# A Minibinder for a Gastropod Fatty Acid-Binding Protein

The target was a liver-like fatty acid-binding protein from Gastropoda.

Target sequence: MDALLGKWQVIKEETVGMEEFLKAAGLPQDVVDLYTKLDYTVSTEKEGDGYKTHIVMEGVGEQDYTWKFGEEFEYAAIDGTKPRLAITKGENDTIVESYKLADVNREWTVTRSMDGDKMVAVTASKNGQMTQKLRKV

Starting binder sequence: SRAHRALLREILEIYRRHTRRYEAIMAREQSPEDRVELINLAVAMGEMHGLAVDAYKNLNPGASDEETEEAIAAFLAQ

Computed backbone of the complex, before any changes:
């Protein structure tokens, strides 16, 4: 977890499989095109005996939430939804973020790990997966 | 900023396009295929609505929820 702390900027040029993933989820091409252009940062810091995560999507908005490993919580997402999220430790200093939108029966995960000095974020659902890489800023 | 205004406009244009498609389908008898499309359109419209609210408030700090919704509705009606 310590390696994943700090502020991370998406490297849009290194995103793999995003269009295919979003289209498989039923999103129209114009929405897919919009999402592939958005810039964001994700920042995580220790706060008390837990963590605080702050996400900024450039030109749109921001969100934050506080969390502890293994404790499920709800947050207000930038897209106006209210997912439930639980964050657990995975193998080799990874974390697994497990998301649910129960009212529309959607579930997905984001697995975060280190690849050299970059963070790798793999988003997966029943529709497939995509990979984003982030640089520390 | 100019870039942020362009982004809001793009979000609103996508939202309007899907709203008009949704309404066109609702104005006719729906096949089972149409009903699936309406569900997908509703999801996309909800996502664009959320982004539009946030992007509008980013450009208009202090805007009330009512003001924001009126501005979005006005754009969709154009």
């Amino acid at each position: 977890m310590d390696a994943l702390l700090g502020k991370w900027q998406v490297i849009k040029e290194e995103t793999v499989g995003m269009e295919e993933f979003l289209k498989a989820a039923g999103l129209p091409q114009d929405v897919v095109d919009l999402y592939t252009k958005l810039d964001y940062t994700v920042s995580t810091e220790k706060e008390g005996d837990g963590y605080k995560t702050h996400i900024v999507m450039e030109g749109v908005g921001e969100q934050d939430y506080t969390w502890k490993f293994g404790e499920e919580f709800e947050y207000a997402a930038i897209d106006g939804t209210k997912p439930r999220l639980a964050i657990t430790k995975g193998e080799n200093d990874t974390i697994v973020e497990s998301y649910k939108l129960a009212d529309v029966n959607r579930e997905w995960t984001v697995t975060r790990s280190m690849d050299g000095d970059k963070m790798v974020a793999v988003t997966a659902s029943k529709n497939g997966q995509m990979t984003q890489k982030l640089r520390k800023v | 900023s100019r870039a942020h205004r362009a982004l809001l406009r793009e979000i609103l244009e996508i939202y309007r396009r899907h709203t008009r498609r949704y309404e066109a389908i609702m104005a006719r008898e729906q096949s089972p295929e149409d009903r699936v499309e309406l569900i997908n359109l509703a999801v996309a419209m909800g996502e664009m609505h959320g982004l539009a609210v946030d992007a509008y408030k980013n450009l208009n700090p202090g805007a009330s929820d009512e003001e924001t919704e009126e501005a979005i509705a006005a754009f969709l009606a154009q």

All structures and changes in binding were predicted by computer, not measured by experiment.

## The binder's two helices

The first mutant, G50V, was a far poorer predicted binder than the starting design. Gly50, in the binder's second helix, had only grazed the target's Ile78, Asp79 and Gly80. Valine pressed against the latter two, but the binder lost Glu47's salt bridge to target Arg106, Leu51's contact with target Asp79 and Ala55's backbone hydrogen bond to target Val60. There was probably too little room beside this loop for a branched side chain.

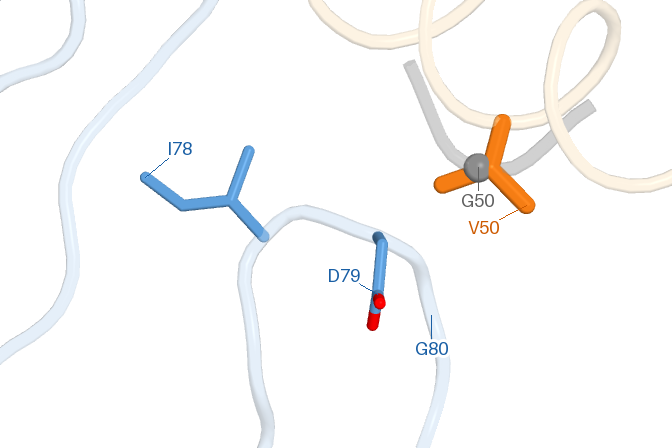
G50V beside target Ile78, Asp79 and Gly80, with the old side chain in gray, the new one in orange and target residues in blue. Here and below, any dashes link polar atoms that lie close in one sampled model; some don't hold up in repeat predictions, and the text doesn't count them.

L51V left predicted binding essentially unchanged and was not kept. Leucine had reached the target's Tyr35, Val60 and Asp79, whereas the shorter valine reached only Val60, and the salt bridge to target Arg106 again disappeared. The binder's Met48 now met target Tyr35, perhaps compensating.

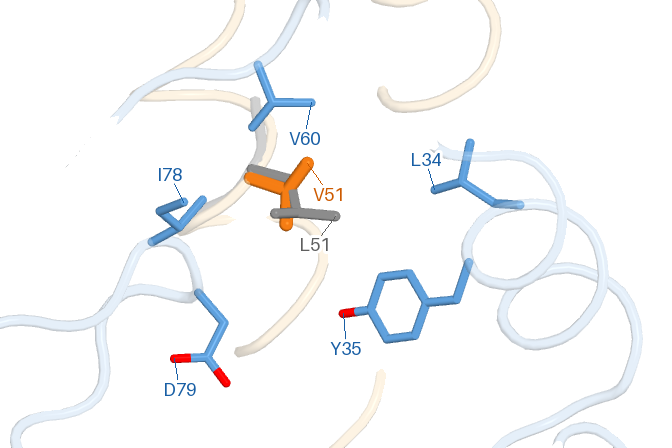
L51V among target Tyr35, Val60 and Asp79.

In the first helix, E10D was computed to be unfavorable. Glu10 had lain against target Leu34 and formed a salt bridge with target Lys37. Aspartate, equally charged but one methylene shorter, hardly reached either, suggesting that charge alone was not enough.

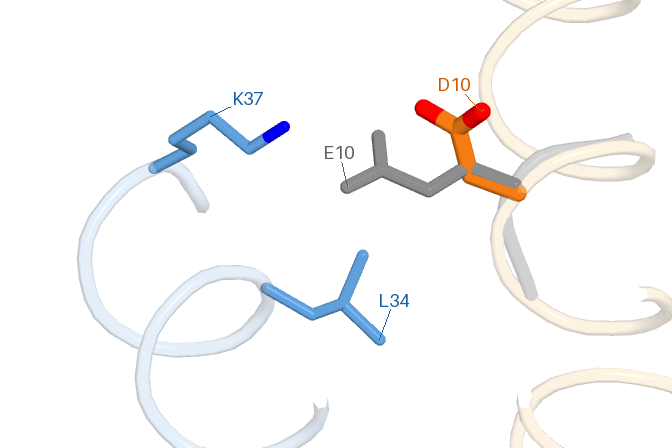
E10D with target Leu34 and Lys37.

Predicted affinity was much lower with A55L. The backbone of Ala55, in the second helix, had been hydrogen-bonded to that of target Val60, while leucine merely skimmed target Gly59 and Val60. The binder's His4, Leu7 and Glu10 also lost contacts, so the added bulk may have disturbed the seating of both helices.

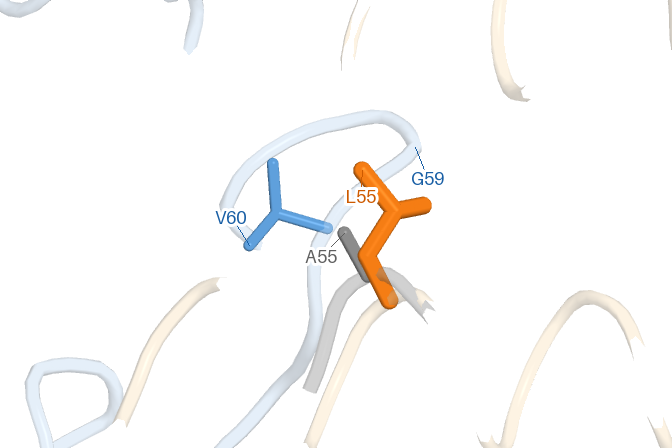
A55L beside target Gly59 and Val60.

L7H had a strongly negative predicted effect. Leu7, in the first helix, had rested on the target's Leu38 and Gly59. The more polar histidine may have suited that surface poorly, but it could not be placed reliably, leaving the structural cause uncertain.

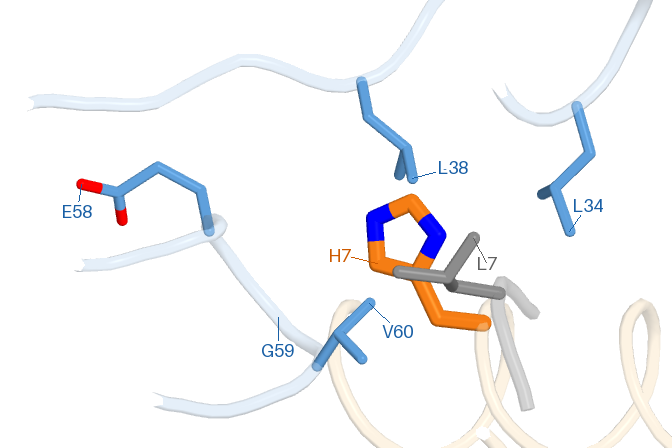
L7H near target Leu38, Gly59 and Val60.

## Around the target's Tyr35, Leu34 and Pro28

E47L improved predicted binding and became the running best. Glu47, in the second helix, had made a hydrogen bond to target Tyr35 and the salt bridge to target Arg106, but it also sat close to the negative charge of target Asp79. Leucine instead settled against the target's Leu27 and Asp79, while binder Leu51 lost touch with the latter. Relief of charge repulsion, together with new nonpolar contact, plausibly outweighed the polar bonds given up.

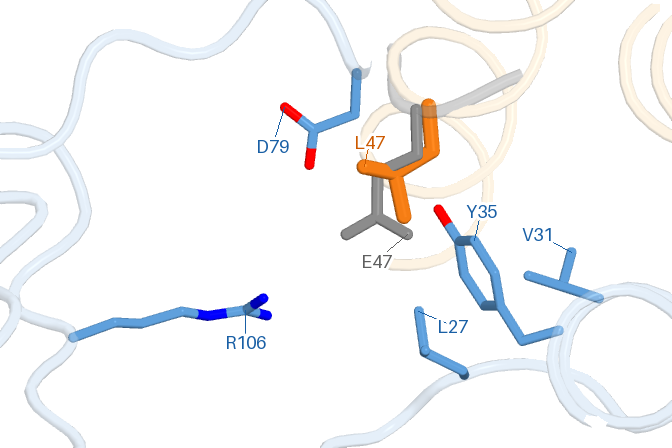
E47L among target Leu27, Tyr35, Asp79 and Arg106.

On this new background, E10I sharply reduced predicted binding. Isoleucine could not pair with target Lys37 and, although hydrophobic, made only glancing contact with target Leu34. Taken with E10D, this suggested that the position needed glutamate's combination of length and charge.

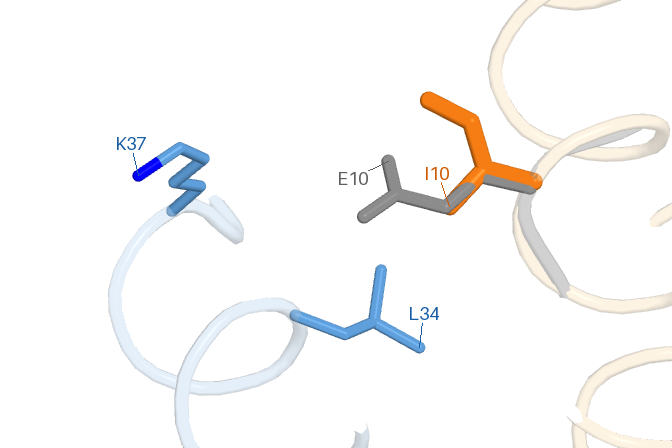
E10I with target Leu34 and Lys37.

The double mutant H18W/A44G was computed to be highly unfavorable. In the first helix, tryptophan preserved histidine's contacts with target Pro28 and Asp30, including the hydrogen bond to Asp30. In the second, glycine gave up alanine's contact with target Pro28. The missing methyl group, glycine's low helix propensity or tryptophan's bulk could each have contributed, since neither edit was tried alone.

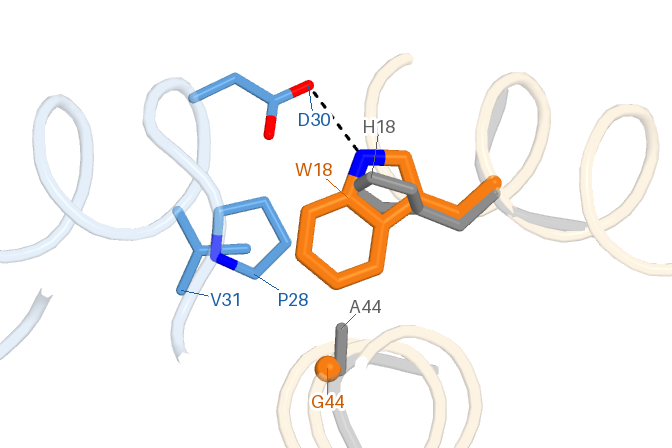
H18W/A44G around target Pro28, Asp30 and Val31.

## The second helix beside the target's Val60

A55V/N58H gave a much poorer predicted binder. In the running best, Ala55 and Asn58 only brushed target Gly59 and Val60. Valine made fuller contact with Val60, and histidine found no stable partner. Binder Asn40 gained contact with target Gly26, but the binder's His4, Leu7 and Ile11 parted from target Glu58, Leu38 and Leu34, respectively. The loosened first helix recalled A55L, although N58H may have shared responsibility.

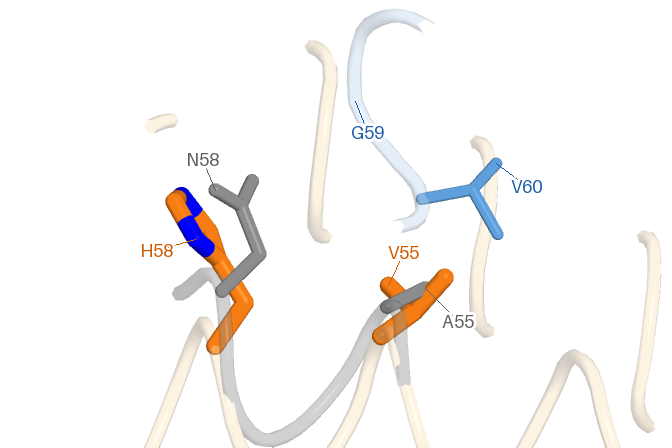
A55V/N58H beside target Gly59 and Val60.

The predicted effect of I39A/D54S was positive, and both edits joined E47L in the running best. Position 39 had no lasting contact with the target before or after. Ser54 retained aspartate's contact with target Val60 and added a hydrogen bond to the backbone of target Ile78, while binder Leu51 regained target Asp79. A small, neutral hydroxyl plausibly suited this acidic loop better than a carboxylate, though a contribution from I39A could not be excluded.

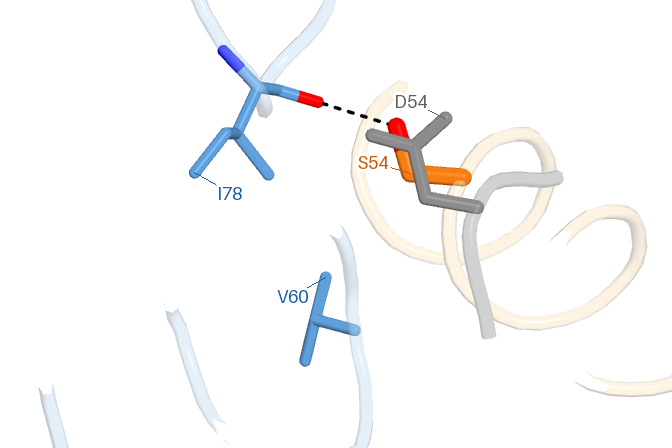
D54S with target Val60 and Ile78.

With N58L, predicted affinity stayed about level, and the edit was not carried forward. Leucine lay more fully against target Gly59 and Val60 than asparagine had, yet the extra contact brought no evident advantage.

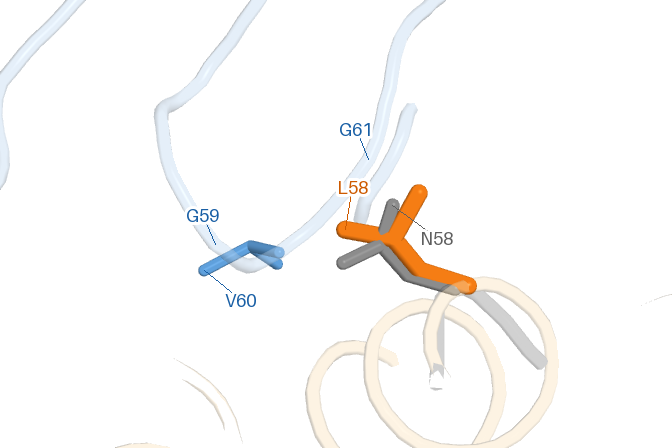
N58L beside target Gly59, Val60 and Gly61.

## The target's surface from Gly26 to Leu34

R17H was computed to be roughly neutral, leaving the running best in place. Arg17, in the first helix, had formed a salt bridge with target Asp30, which histidine scarcely reached. That ion pair apparently mattered less than the contacts made by binder Glu10.

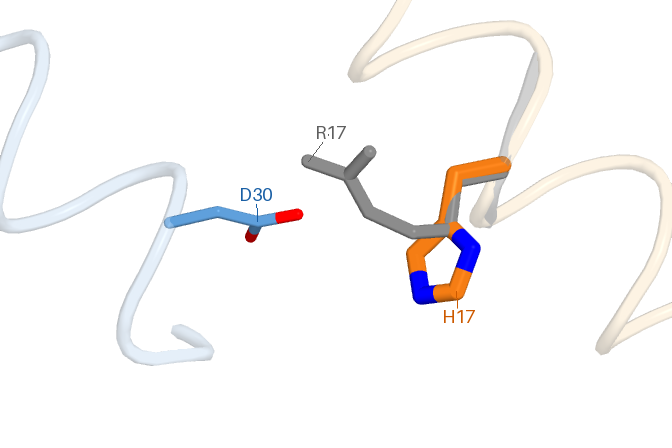
R17H opposite target Asp30.

Predicted binding was greatly reduced by I11V/I14K. Both first-helix isoleucines had covered target Leu34. Val11 had no persistent contact, and Lys14 kept only the one with target Asp30. The binder shifted: its Ala39 met target Val104 and its Asn40 hydrogen-bonded to the backbones of target Ala25 and Gly26, while its His4 and Leu7 lost contacts. Weakening the hydrophobic cluster around Leu34 was a likely cause, although the two edits' effects could not be separated.

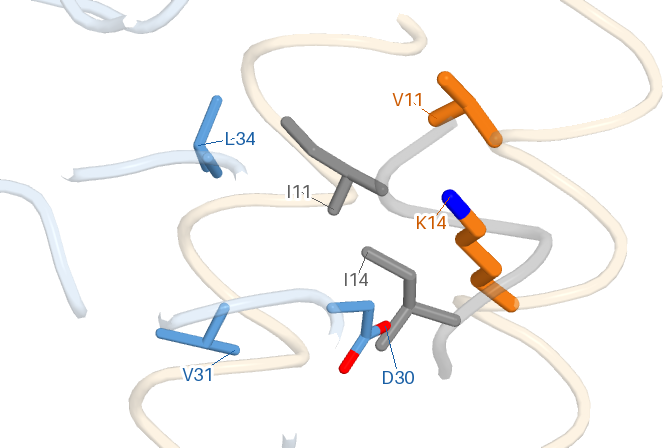
I11V/I14K facing target Asp30, Val31 and Leu34.

N40D made little difference to predicted binding and was not retained. Asn40, in the second helix, had leaned on target Gly26, and aspartate touched it only lightly, implying that this contact contributed little.

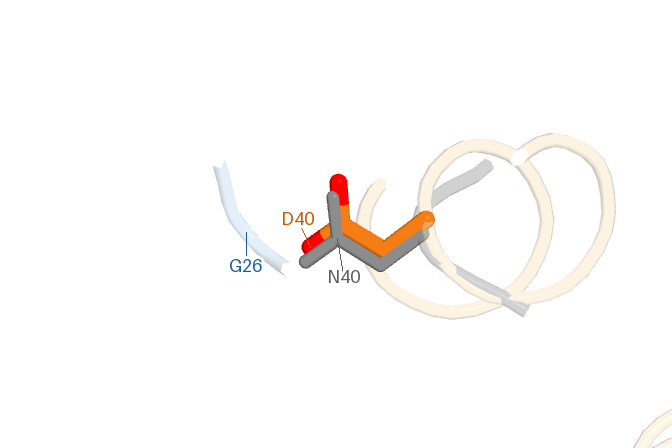
N40D beside target Gly26.

H18N produced a better predicted binder, which became the running best. Asparagine kept histidine's hydrogen bond to target Asp30 while shedding the ring's packing against target Pro28 and Asp30. The neighboring binder residue Arg17 now rested against Asp30 as well as pairing with its charge. A smaller polar side chain may have supplied the hydrogen bond with less crowding.

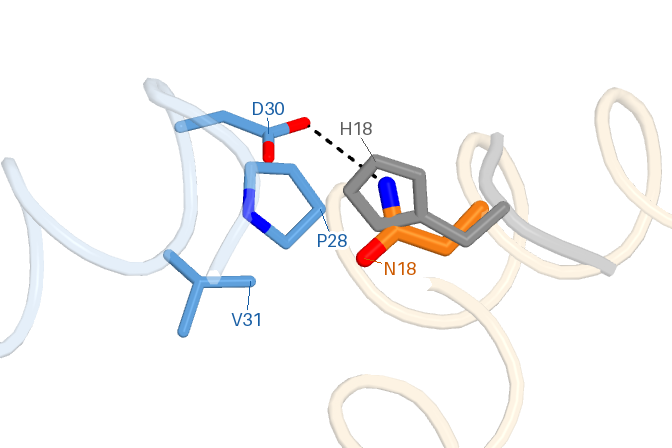
H18N near target Pro28, Asp30 and Val31.

## Toward the target's Gly59 and Gly26 loops

Predicted binding was about the same with H4T, so the running best kept His4. Threonine maintained contact with target Gly59 but lost the hydrogen bond to target Glu58. Binder Leu7 gained contact with target Val60, possibly offsetting the loss.

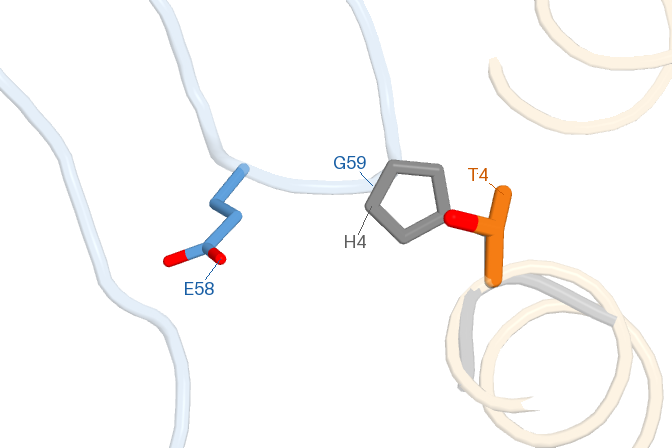
H4T with target Glu58 and Gly59.

L7H/L47I lowered predicted affinity. His7 kept leucine's contact with target Gly59 but not with target Leu38, and Ile47 met target Tyr35 in place of Leu27 and Asp79. Binder Ile11 switched from target Leu34 to Val60, and the binder also lost His4's hydrogen bond and Arg17's packing. The earlier L7H result made histidine a likely contributor, but the effect of L47I alone remained unknown.

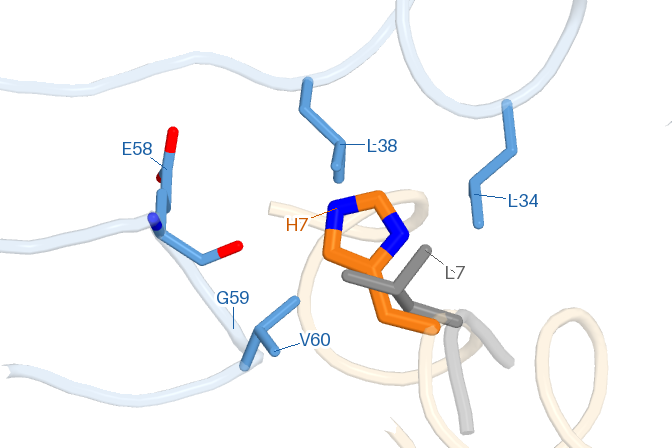
The L7H edit near target Leu34, Leu38, Gly59 and Val60.

N40Y had no appreciable predicted effect and was not adopted. Tyrosine lay against target Gly26 as asparagine had, and binder Asn18 picked up contact with target Pro28. The site seemed open enough to accept a large ring.

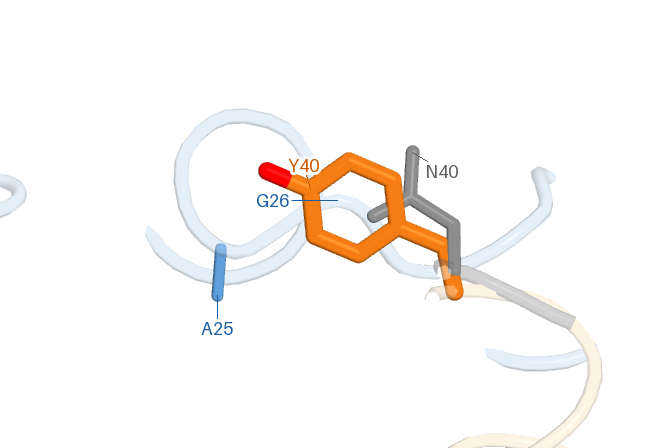
N40Y beside target Ala25 and Gly26.

For N40H, predicted affinity was essentially unchanged, and the running best stood. Histidine also preserved the contact with target Gly26. With aspartate, tyrosine and histidine all tolerated, position 40 appeared to have little chemical preference.

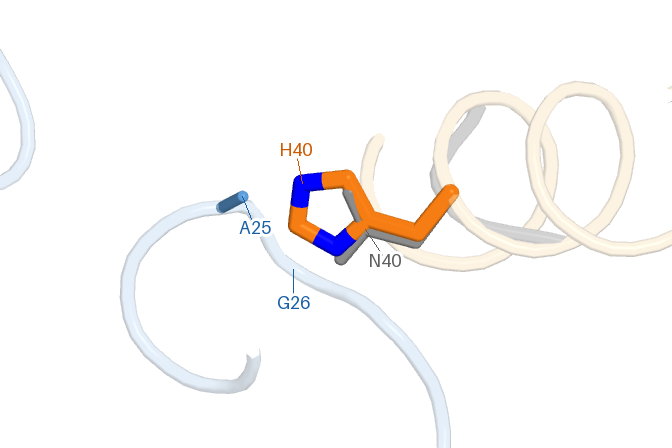
N40H beside target Ala25 and Gly26.

## The interface as a whole

The best design overall carried H18N/I39A/E47L/D54S. It was a far better predicted binder than the starting design, and its interface was modelled with confidence.

Final binder sequence: SRAHRALLREILEIYRRNTRRYEAIMAREQSPEDRVELANLAVAMGLMHGLAVSAYKNLNPGASDEETEEAIAAFLAQ

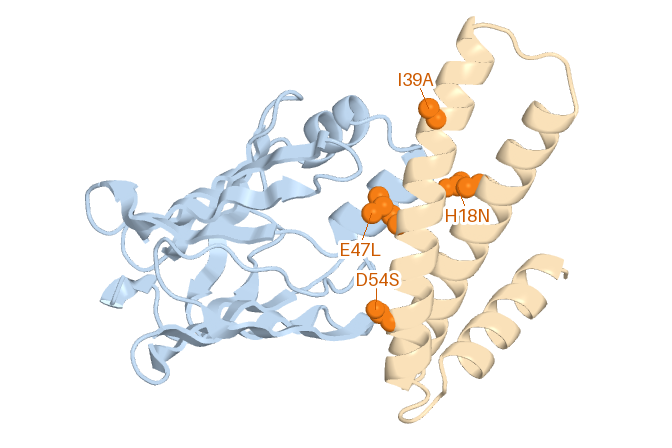
The final complex, with the target in pale blue, the binder in pale orange and side chains that differ from the start as orange spheres.

On the binder's first helix, the predictions favored aliphatic side chains over the target's exposed leucines: Leu7 against target Leu38, and Ile11 and Ile14 against target Leu34. Beside these, they favored a glutamate at position 10, long enough to reach target Lys37, and a compact hydrogen-bonding residue, asparagine, at position 18 facing target Asp30.

On the second helix, they favored leucine over glutamate at position 47, near target Leu27 and Asp79. They also favored serine at position 54, bonded to the backbone of target Ile78, though this was tested only alongside I39A. The binder's Ala44, Met48 and Leu51 completed the nonpolar face against the target's Pro28, Val31, Leu34, Tyr35 and Val60. Binder positions 4, 17, 40, 51 and 58 tolerated the single edits tried, without predicted gain.

The predictions argued against enlarging the binder's Gly50 or Ala55 where they approached the target's loops, shortening or neutralizing its Glu10, placing polar residues in the first helix's hydrophobic stripe, and setting a negative charge beside the target's Asp79.